Interviewer: The surface this nanobody covers is a patch of strands and neighbouring loops on a DUF7734 domain-containing protein from Cyanobacterium.

The target sequence is: MNNLLFKIEEYSKDNPQLVVVVQAQDNGQNLEIMTFRGFSSNLTGATEYDPDLPVLSSSGIILSVDLLQAPYNPVNPQYIQQNLTPAQFEANFLS

The starting nanobody is: DVQLVESGGGLVQPGGSLRLSCAASGRTDIIKTMGWFRQAPGKEREFIGAIFWKAGSTYYALSEKGRFTISRDNSKNTLYLQMNSLRPEDTAVYYCAASEGYGGERESDFAYWGQGTLVTVSS

Structure prediction before any mutation:
């Protein structure tokens, strides 16, 4: 599961104009993760981020992936693609 | 509203270093991204780089060659630009900018702007 987030981070490096928003579940909590230019940030809480901890643990599950043109404005998002499954995301990277 | 004030510009010799500051005030709770642009005479404003305000991660223009470093001090609501190995072509007005969204590098992606601080690199 962490392998997919790594692939998303690599995709965002190769596509620096895009923001990838990931809906995930980890330890019973729903997470919204934003990936931009290889960096993933947890948008779910307002607490200070710990850079020594992974955004998604090894048991975390990615539920869906959204693609947007940067910048990502959560109030008025401009999706390129929305609600991609993990399988659909992998298909896009294998083309 | 959000107010941004740059400082630290001035005259510096080639090869020198300079640190610019940008103090943010007002409704800083809405800021998601802060960044630096510059505008040389006769040119468009050029994106240098930005920082995600809460997380602290940075990103830079694809053309950036590693001489500039962006940081921030959240306790002071202050953004920094450390410029090293300065060259005459770095002469420009440097602008601090802020956005309510995440990411972006175009001038139109940033809603709030400072008045700019002049950096002159000359012997």
């Amino acid at each position: 599961m962490n392998n997919l987030l790594f692939k998303i981070e690599e995709y965002s490096k190769d596509n620096p104009q895009l923001v990838v928003v990931v809906q995930a579940q980890d330890n019973g909590q729903n997470l919204e993760i934003m990936t931009f230019r290889g960096f993933s940030s947890n948008l779910t809480g307002a607490t200070e981020y710990d850079p020594d901890l992974p955004v998604l643990s090894s048991s975390g599950i990615i539920l869906s992936v959204d693609l947007l043109q940067a910048p990502y404005n959560p109030v008025n998002p401009q999706y390129i693609q929305q609600n991609l499954t993990p399988a659909q995301f992998e298909a896009n990277f294998l083309s | 509203d959000v107010q941004l004030v740059e400082s630290g510009g001035g005259l510096v010799q080639p090869g020198g270093s300079l640190r610019l500051s940008c103090a943010a005030s007002g409704r800083t709770d809405i800021i998601k991204t802060m960044g630096w642009f510059r505008q040389a005479p006769g040119k468009e404003r050029e994106f240098i780089g930005a920082i995600f305000w809460k997380a602290g991660s940075t990103y830079y223009a694809l053309s950036e060659k590693g001489r500039f470093t962006i940081s921030r001090d959240n306790s002071k609501n202050t953004l920094y630009l450390q410029m090293n190995s300065l060259r005459p072509e770095d002469t420009a007005v440097y602008y601090c900018a802020a956005s309510e969204g995440y990411g972006g590098e175009r001038e139109s992606d940033f809603a709030y702007w400072g008045q700019g601080t002049l950096v002159t690199v000359s012997s």

What kind of evidence do we have?

Designer: Structures and outcomes are all computed rather than measured, with each effect drawn from a comparison of predicted interfaces. Numbering runs sequentially along each chain, without an antibody scheme. Each round modifies the best design so far, the parent.

Interviewer: Round one is E105Q, in CDR3. The binder's Glu105 forms a salt bridge with the target's Arg37. What happens?

Designer: Predicted affinity falls sharply, and no reliable binding pose emerges, so the parent stays. Glutamine has a similar shape without the charge, which suggests the salt bridge matters in this particular parent.

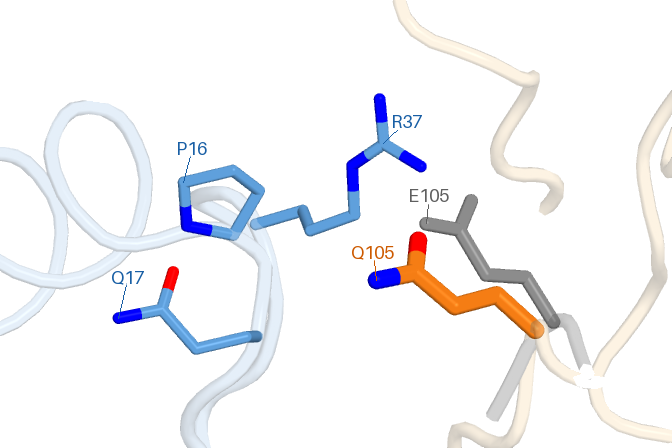
E105Q near target Pro16, Gln17 and Arg37, with the old side chain gray, the new one orange and target residues blue. The close-ups each come from a single predicted structure, whose polar contacts are dashed; some don't hold up in repeat predictions, and the text doesn't count them.

Interviewer: What about Y102M with G103Y? In CDR3, Tyr102 rests against target Met34, Leu43, Tyr72 and Pro74 and shares a backbone hydrogen bond with Tyr72. Gly103 grazes target Phe36 and Pro71.

Designer: The pair ranks far lower, with no convincing placement, and is dropped. Losing the ring at 102 or crowding at 103 could be responsible.

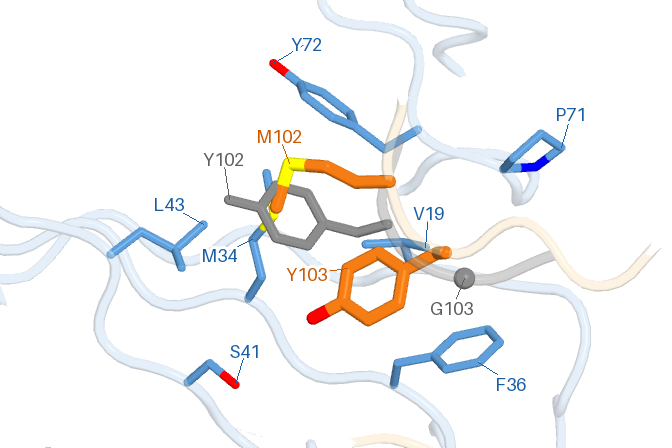
Y102M and G103Y beside target Met34, Phe36, Leu43 and Tyr72.

Interviewer: Next come Y59V and G104L. Tyr59, in CDR2, leans on target Phe36, while Gly104, in CDR3, skims target Phe36, Ala70 and Pro71.

Designer: The modelled interaction gets much weaker, and neither is kept. The pose is uncertain, but valine may fall short of Phe36, or leucine may not fit where glycine does.

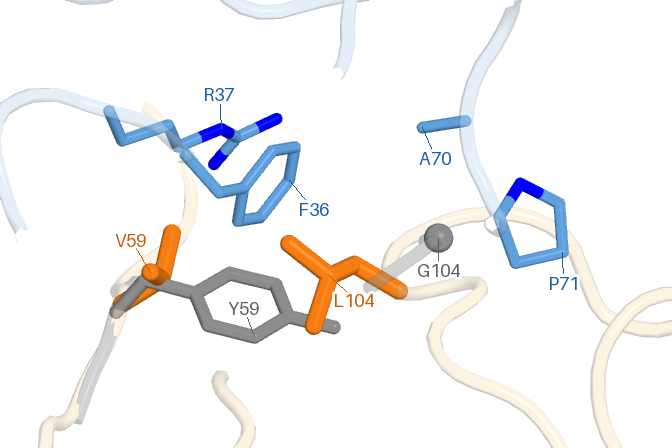
Y59V and G104L with target Phe36, Arg37, Ala70 and Pro71.

Interviewer: And F52I with G103I? Phe52, in CDR2, contacts target Met34 and Phe36, and Gly103 lightly touches target Phe36 and Pro71.

Designer: It ranks about level, so the parent stands. Ile52 meets target Met34 and Phe39, and Ile103 meets target Val19, Met34 and Phe36. Binder Lys54, Ala55 and Leu62 also gain contacts with target Gly45, Ser41 and Arg37, respectively. The contacts don't explain why this extra packing brings no gain.

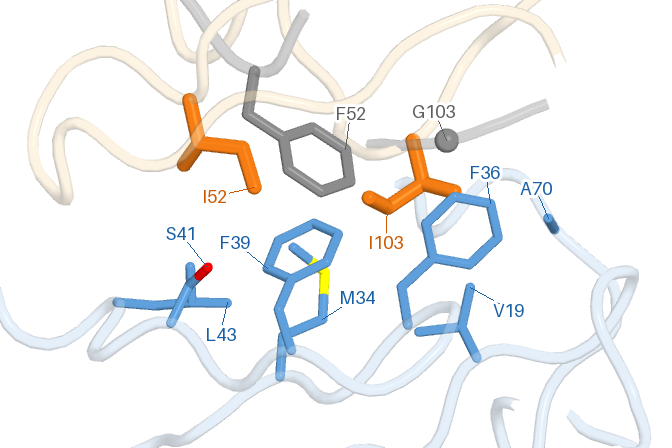
F52I and G103I among target Val19, Met34, Phe36 and Phe39.

Interviewer: How about G101D with Y102L? Gly101, in CDR3, brushes target Tyr72 and Asn73, and Tyr102 sits in the target's hydrophobic cluster around Met34 and Leu43.

Designer: This variant underperforms badly in silico and is set aside without a dependable pose. Leucine may be a poor substitute for the flat ring, or aspartate may be costly to bury.

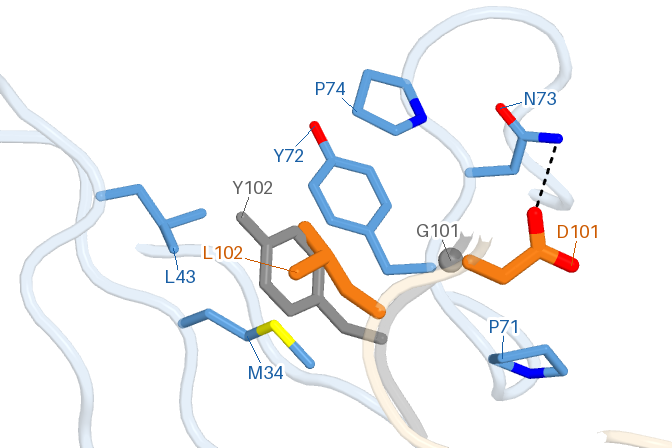
G101D and Y102L near target Met34, Leu43, Tyr72 and Asn73.

Interviewer: Y59M and Y102M change the tyrosine on target Phe36 and the one in that cluster. How do they fare?

Designer: Predicted affinity falls steeply, the placement is unresolved, and the parent remains. Methionine is hydrophobic but flexible, so it may not replace a broad, rigid face at one or both sites.

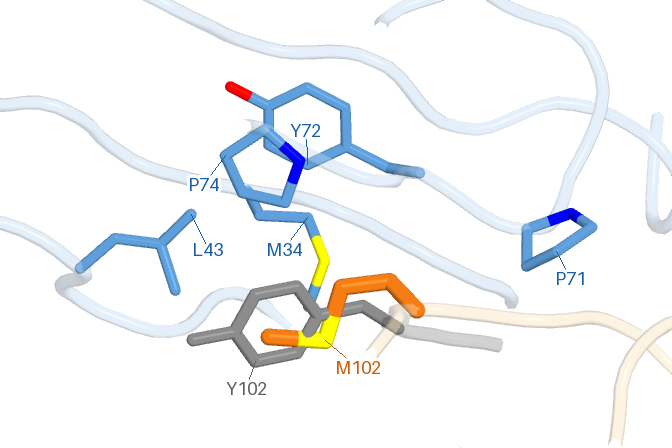
Y102M with target Met34, Leu43, Tyr72 and Pro74.

Interviewer: Then K54S, in CDR2, where Lys54 lies against target Ala46?

Designer: Predicted affinity is essentially unchanged, and lysine stays. Ser54 hydrogen-bonds to the backbone of target Thr47, apparently trading one modest contact for another.

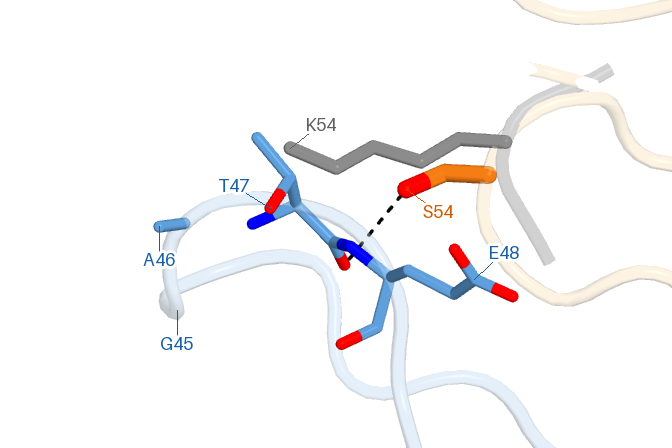
K54S beside target Gly45, Ala46, Thr47 and Glu48.

Interviewer: Take Y102W with G103P. Tyr102 has its cluster and its backbone bond to target Tyr72, and Gly103 just reaches target Phe36 and Pro71.

Designer: The design ranks far below the parent and is discarded, its pose uncertain. Tryptophan may be too large, or proline may restrict the loop in a way that disrupts the neighbouring backbone bond.

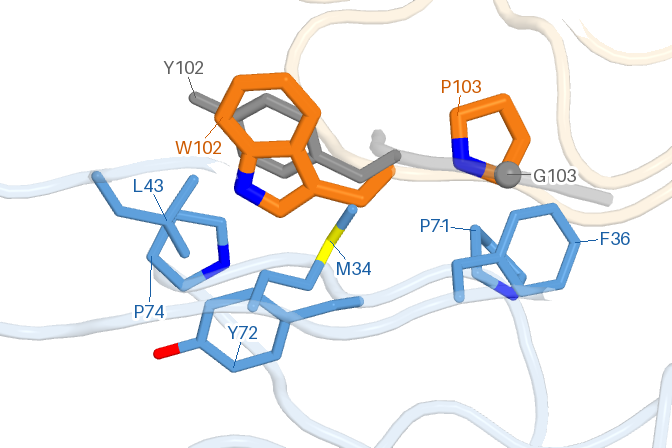
Y102W and G103P near target Met34, Phe36, Pro71 and Tyr72.

Interviewer: What do E105W and D109A do? Glu105 pairs with target Arg37, and Asp109, also in CDR3, rests on target Pro71.

Designer: The modelled interaction gets far weaker, with no trustworthy arrangement, so neither carries forward. Two acidic side chains go and a bulky ring arrives, and their effects can't be separated.

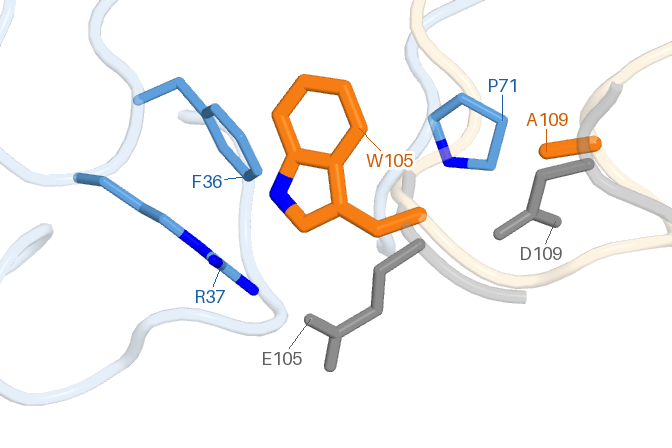
E105W and D109A with target Phe36, Arg37 and Pro71.

Interviewer: Now Y59F and Y102I, again at the tyrosines facing target Phe36 and the Met34 cluster.

Designer: They heavily underperform the parent in silico, give no clear pose, and are dropped. Position 59 loses only a hydroxyl, so I suspect the missing ring at 102, though this round doesn't isolate it.

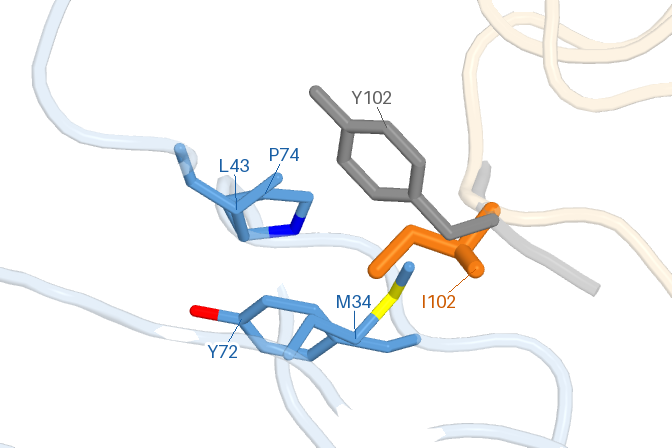
Y102I among target Met34, Leu43, Tyr72 and Pro74.

Interviewer: What about G101L with E105Y? Gly101 brushes target Tyr72 and Asn73, and Glu105 holds the salt bridge to target Arg37.

Designer: Predicted affinity rises, and this becomes the parent. Leu101 nestles against target Pro71 and Asn73, and Tyr105 against target Gln17 and Ala70. The salt bridge is dispensable here, perhaps because new packing compensates, but neither mutation can take the credit alone.

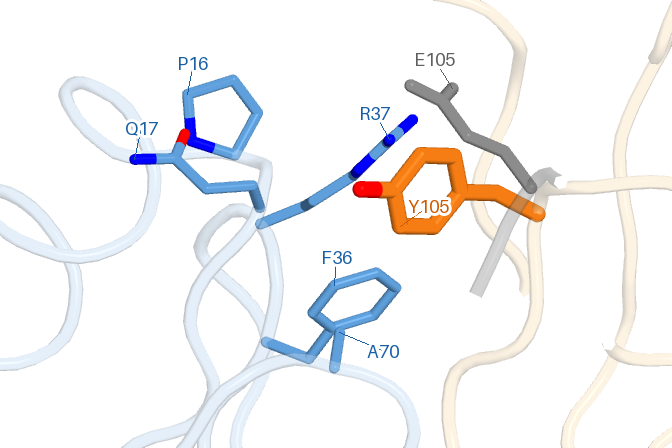
E105Y near target Gln17, Arg37 and Ala70.

Interviewer: Next are L101S and G104V. Leu101 covers target Pro71 and Asn73, while Gly104 only grazes that proline.

Designer: The variant ranks much lower and can't be placed reliably, so the parent holds. Serine probably gives up leucine's packing, and branched valine may strain the loop at 104.

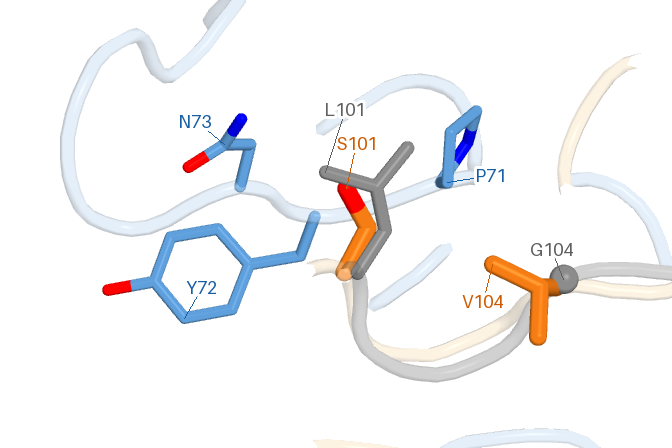
L101S and G104V beside target Pro71, Tyr72 and Asn73.

Interviewer: And S57N with Y105T? Ser57, in CDR2, skims target Phe39, and Tyr105 contacts target Gln17 and Ala70.

Designer: The modelled interaction gets stronger, and both mutations carry forward. Asn57 lies against target Phe39 and hydrogen-bonds to target Ser41. Thr105 scarcely reaches target Arg37, and binder Arg106 loses a hydrogen bond to the backbone of target Ala70. The contacts point toward Asn57, although this pair alone can't establish that.

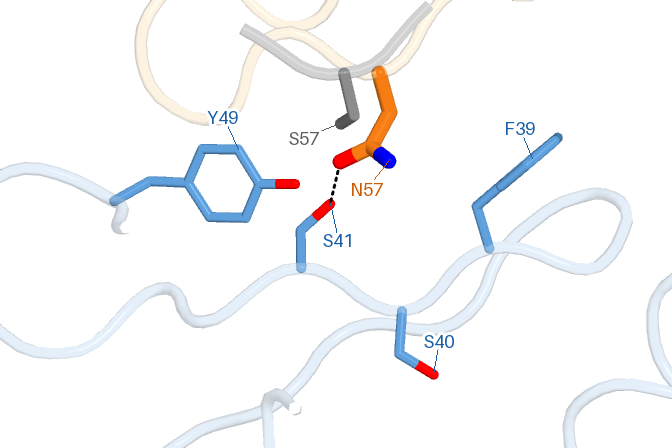
S57N with target Phe39, Ser40, Ser41 and Tyr49.

Interviewer: How does F52R fare, given that Phe52 sits on target Met34 and Phe36?

Designer: Predicted affinity falls a long way, no credible pose appears, and arginine is rejected. Burying a charge against those nonpolar side chains is probably too costly.

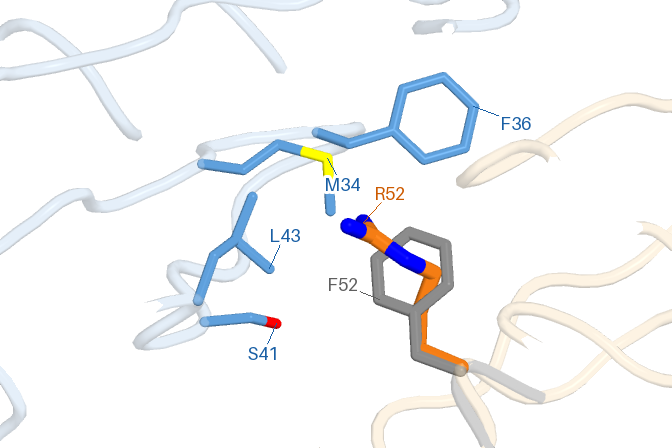
F52R near target Met34, Phe36, Ser41 and Leu43.

Interviewer: Consider T58V with D109F. Thr58, in CDR2, lightly touches target Phe39, and Asp109 rests on target Pro71.

Designer: It underperforms by a wide margin in silico and isn't kept. With the pose in doubt, the contacts offer no explanation, though either polar residue might help shape its own loop.

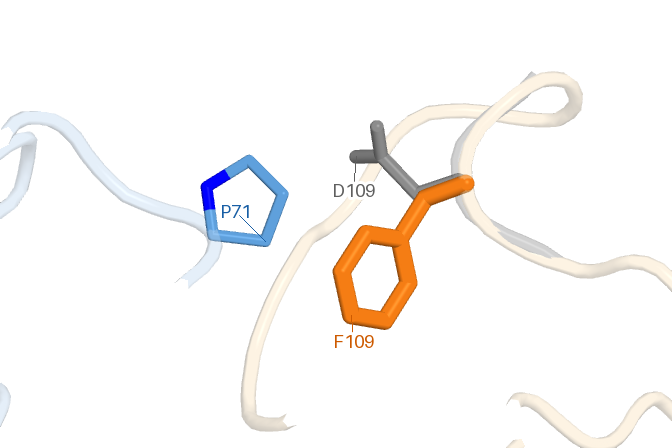
D109F beside target Pro71.

Interviewer: What about F52L, at the phenylalanine contacting target Met34 and Phe36?

Designer: It outperforms the parent in silico and replaces it. Leu52 keeps target Met34 and exchanges Phe36 for Phe39, while binder Lys54 loses a hydrogen bond to the backbone of target Gly45. A smaller hydrophobic side chain may fit better here. Isoleucine reaches the same partners without a gain, but it branches differently and comes paired with G103I.

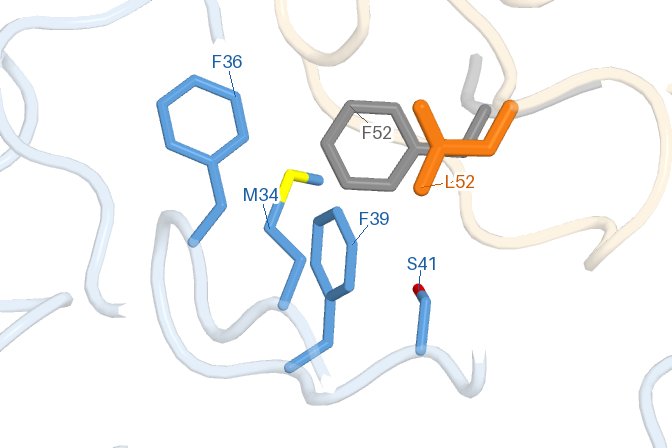
F52L among target Met34, Phe36, Phe39 and Ser41.

Interviewer: And N57S? Asn57 lies against target Phe39 and hydrogen-bonds to target Ser41.

Designer: The modelled interaction gets weaker, so asparagine stays. Ser57 keeps the bond to Ser41 and touches target Tyr49, but no longer covers Phe39. Binder Leu52 and Tyr59 also lose Phe39, and Tyr59 loses target Arg37. This reversal isolates position 57 and suggests that asparagine helps seat the surrounding CDR2 residues.

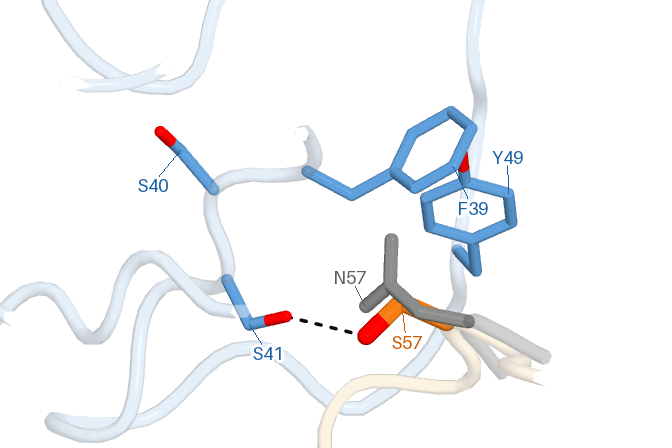
N57S with target Phe39, Ser40, Ser41 and Tyr49.

Interviewer: Which design is best overall?

Designer: The one carrying F52L, S57N, G101L and E105T. It ranks far higher than the start, and its interface is predicted with confidence.

Its sequence is: DVQLVESGGGLVQPGGSLRLSCAASGRTDIIKTMGWFRQAPGKEREFIGAILWKAGNTYYALSEKGRFTISRDNSKNTLYLQMNSLRPEDTAVYYCAASELYGGTRESDFAYWGQGTLVTVSS

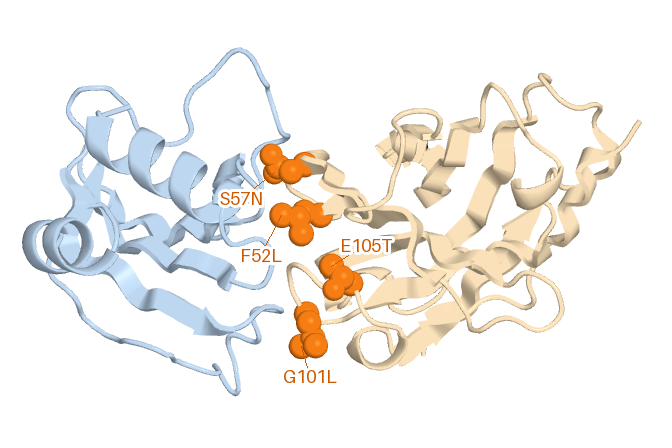
The whole final complex, with the target pale blue, the binder pale orange and side chains that differ from the start as orange spheres.

Interviewer: So what does this target want from a binder?

Designer: Along the target's strands, the predictions favor close packing by CDR2: a medium-sized hydrophobic Leu52 on Met34 and Phe39, the amide of Asn57 at Phe39 and Ser41, and aromatic Tyr59 across Phe36, Phe39 and the loop residue Arg37. The binder's framework contributes too, with a backbone hydrogen bond from Tyr60 to Arg37 and with Leu62 against target Pro16 and Arg37.

In CDR3, they favor Leu101 against target Pro71 and Asn73, Asp109 on Pro71, and Tyr102 among target Met34, Leu43, Tyr72 and Pro74, its backbone bonded to that of Tyr72. Binder position 54 accepts serine, and 105 can do without its charge in designs that have Leu101.

The predictions argue against arginine at 52, serine at 57, and simply neutralizing Glu105 in the starting design. Every variant replacing binder Tyr59, Tyr102, Gly104 or Asp109 also ranks far lower. Those mutations always come in pairs, so their individual costs are unknown, but the predictions favor leaving those residues in place.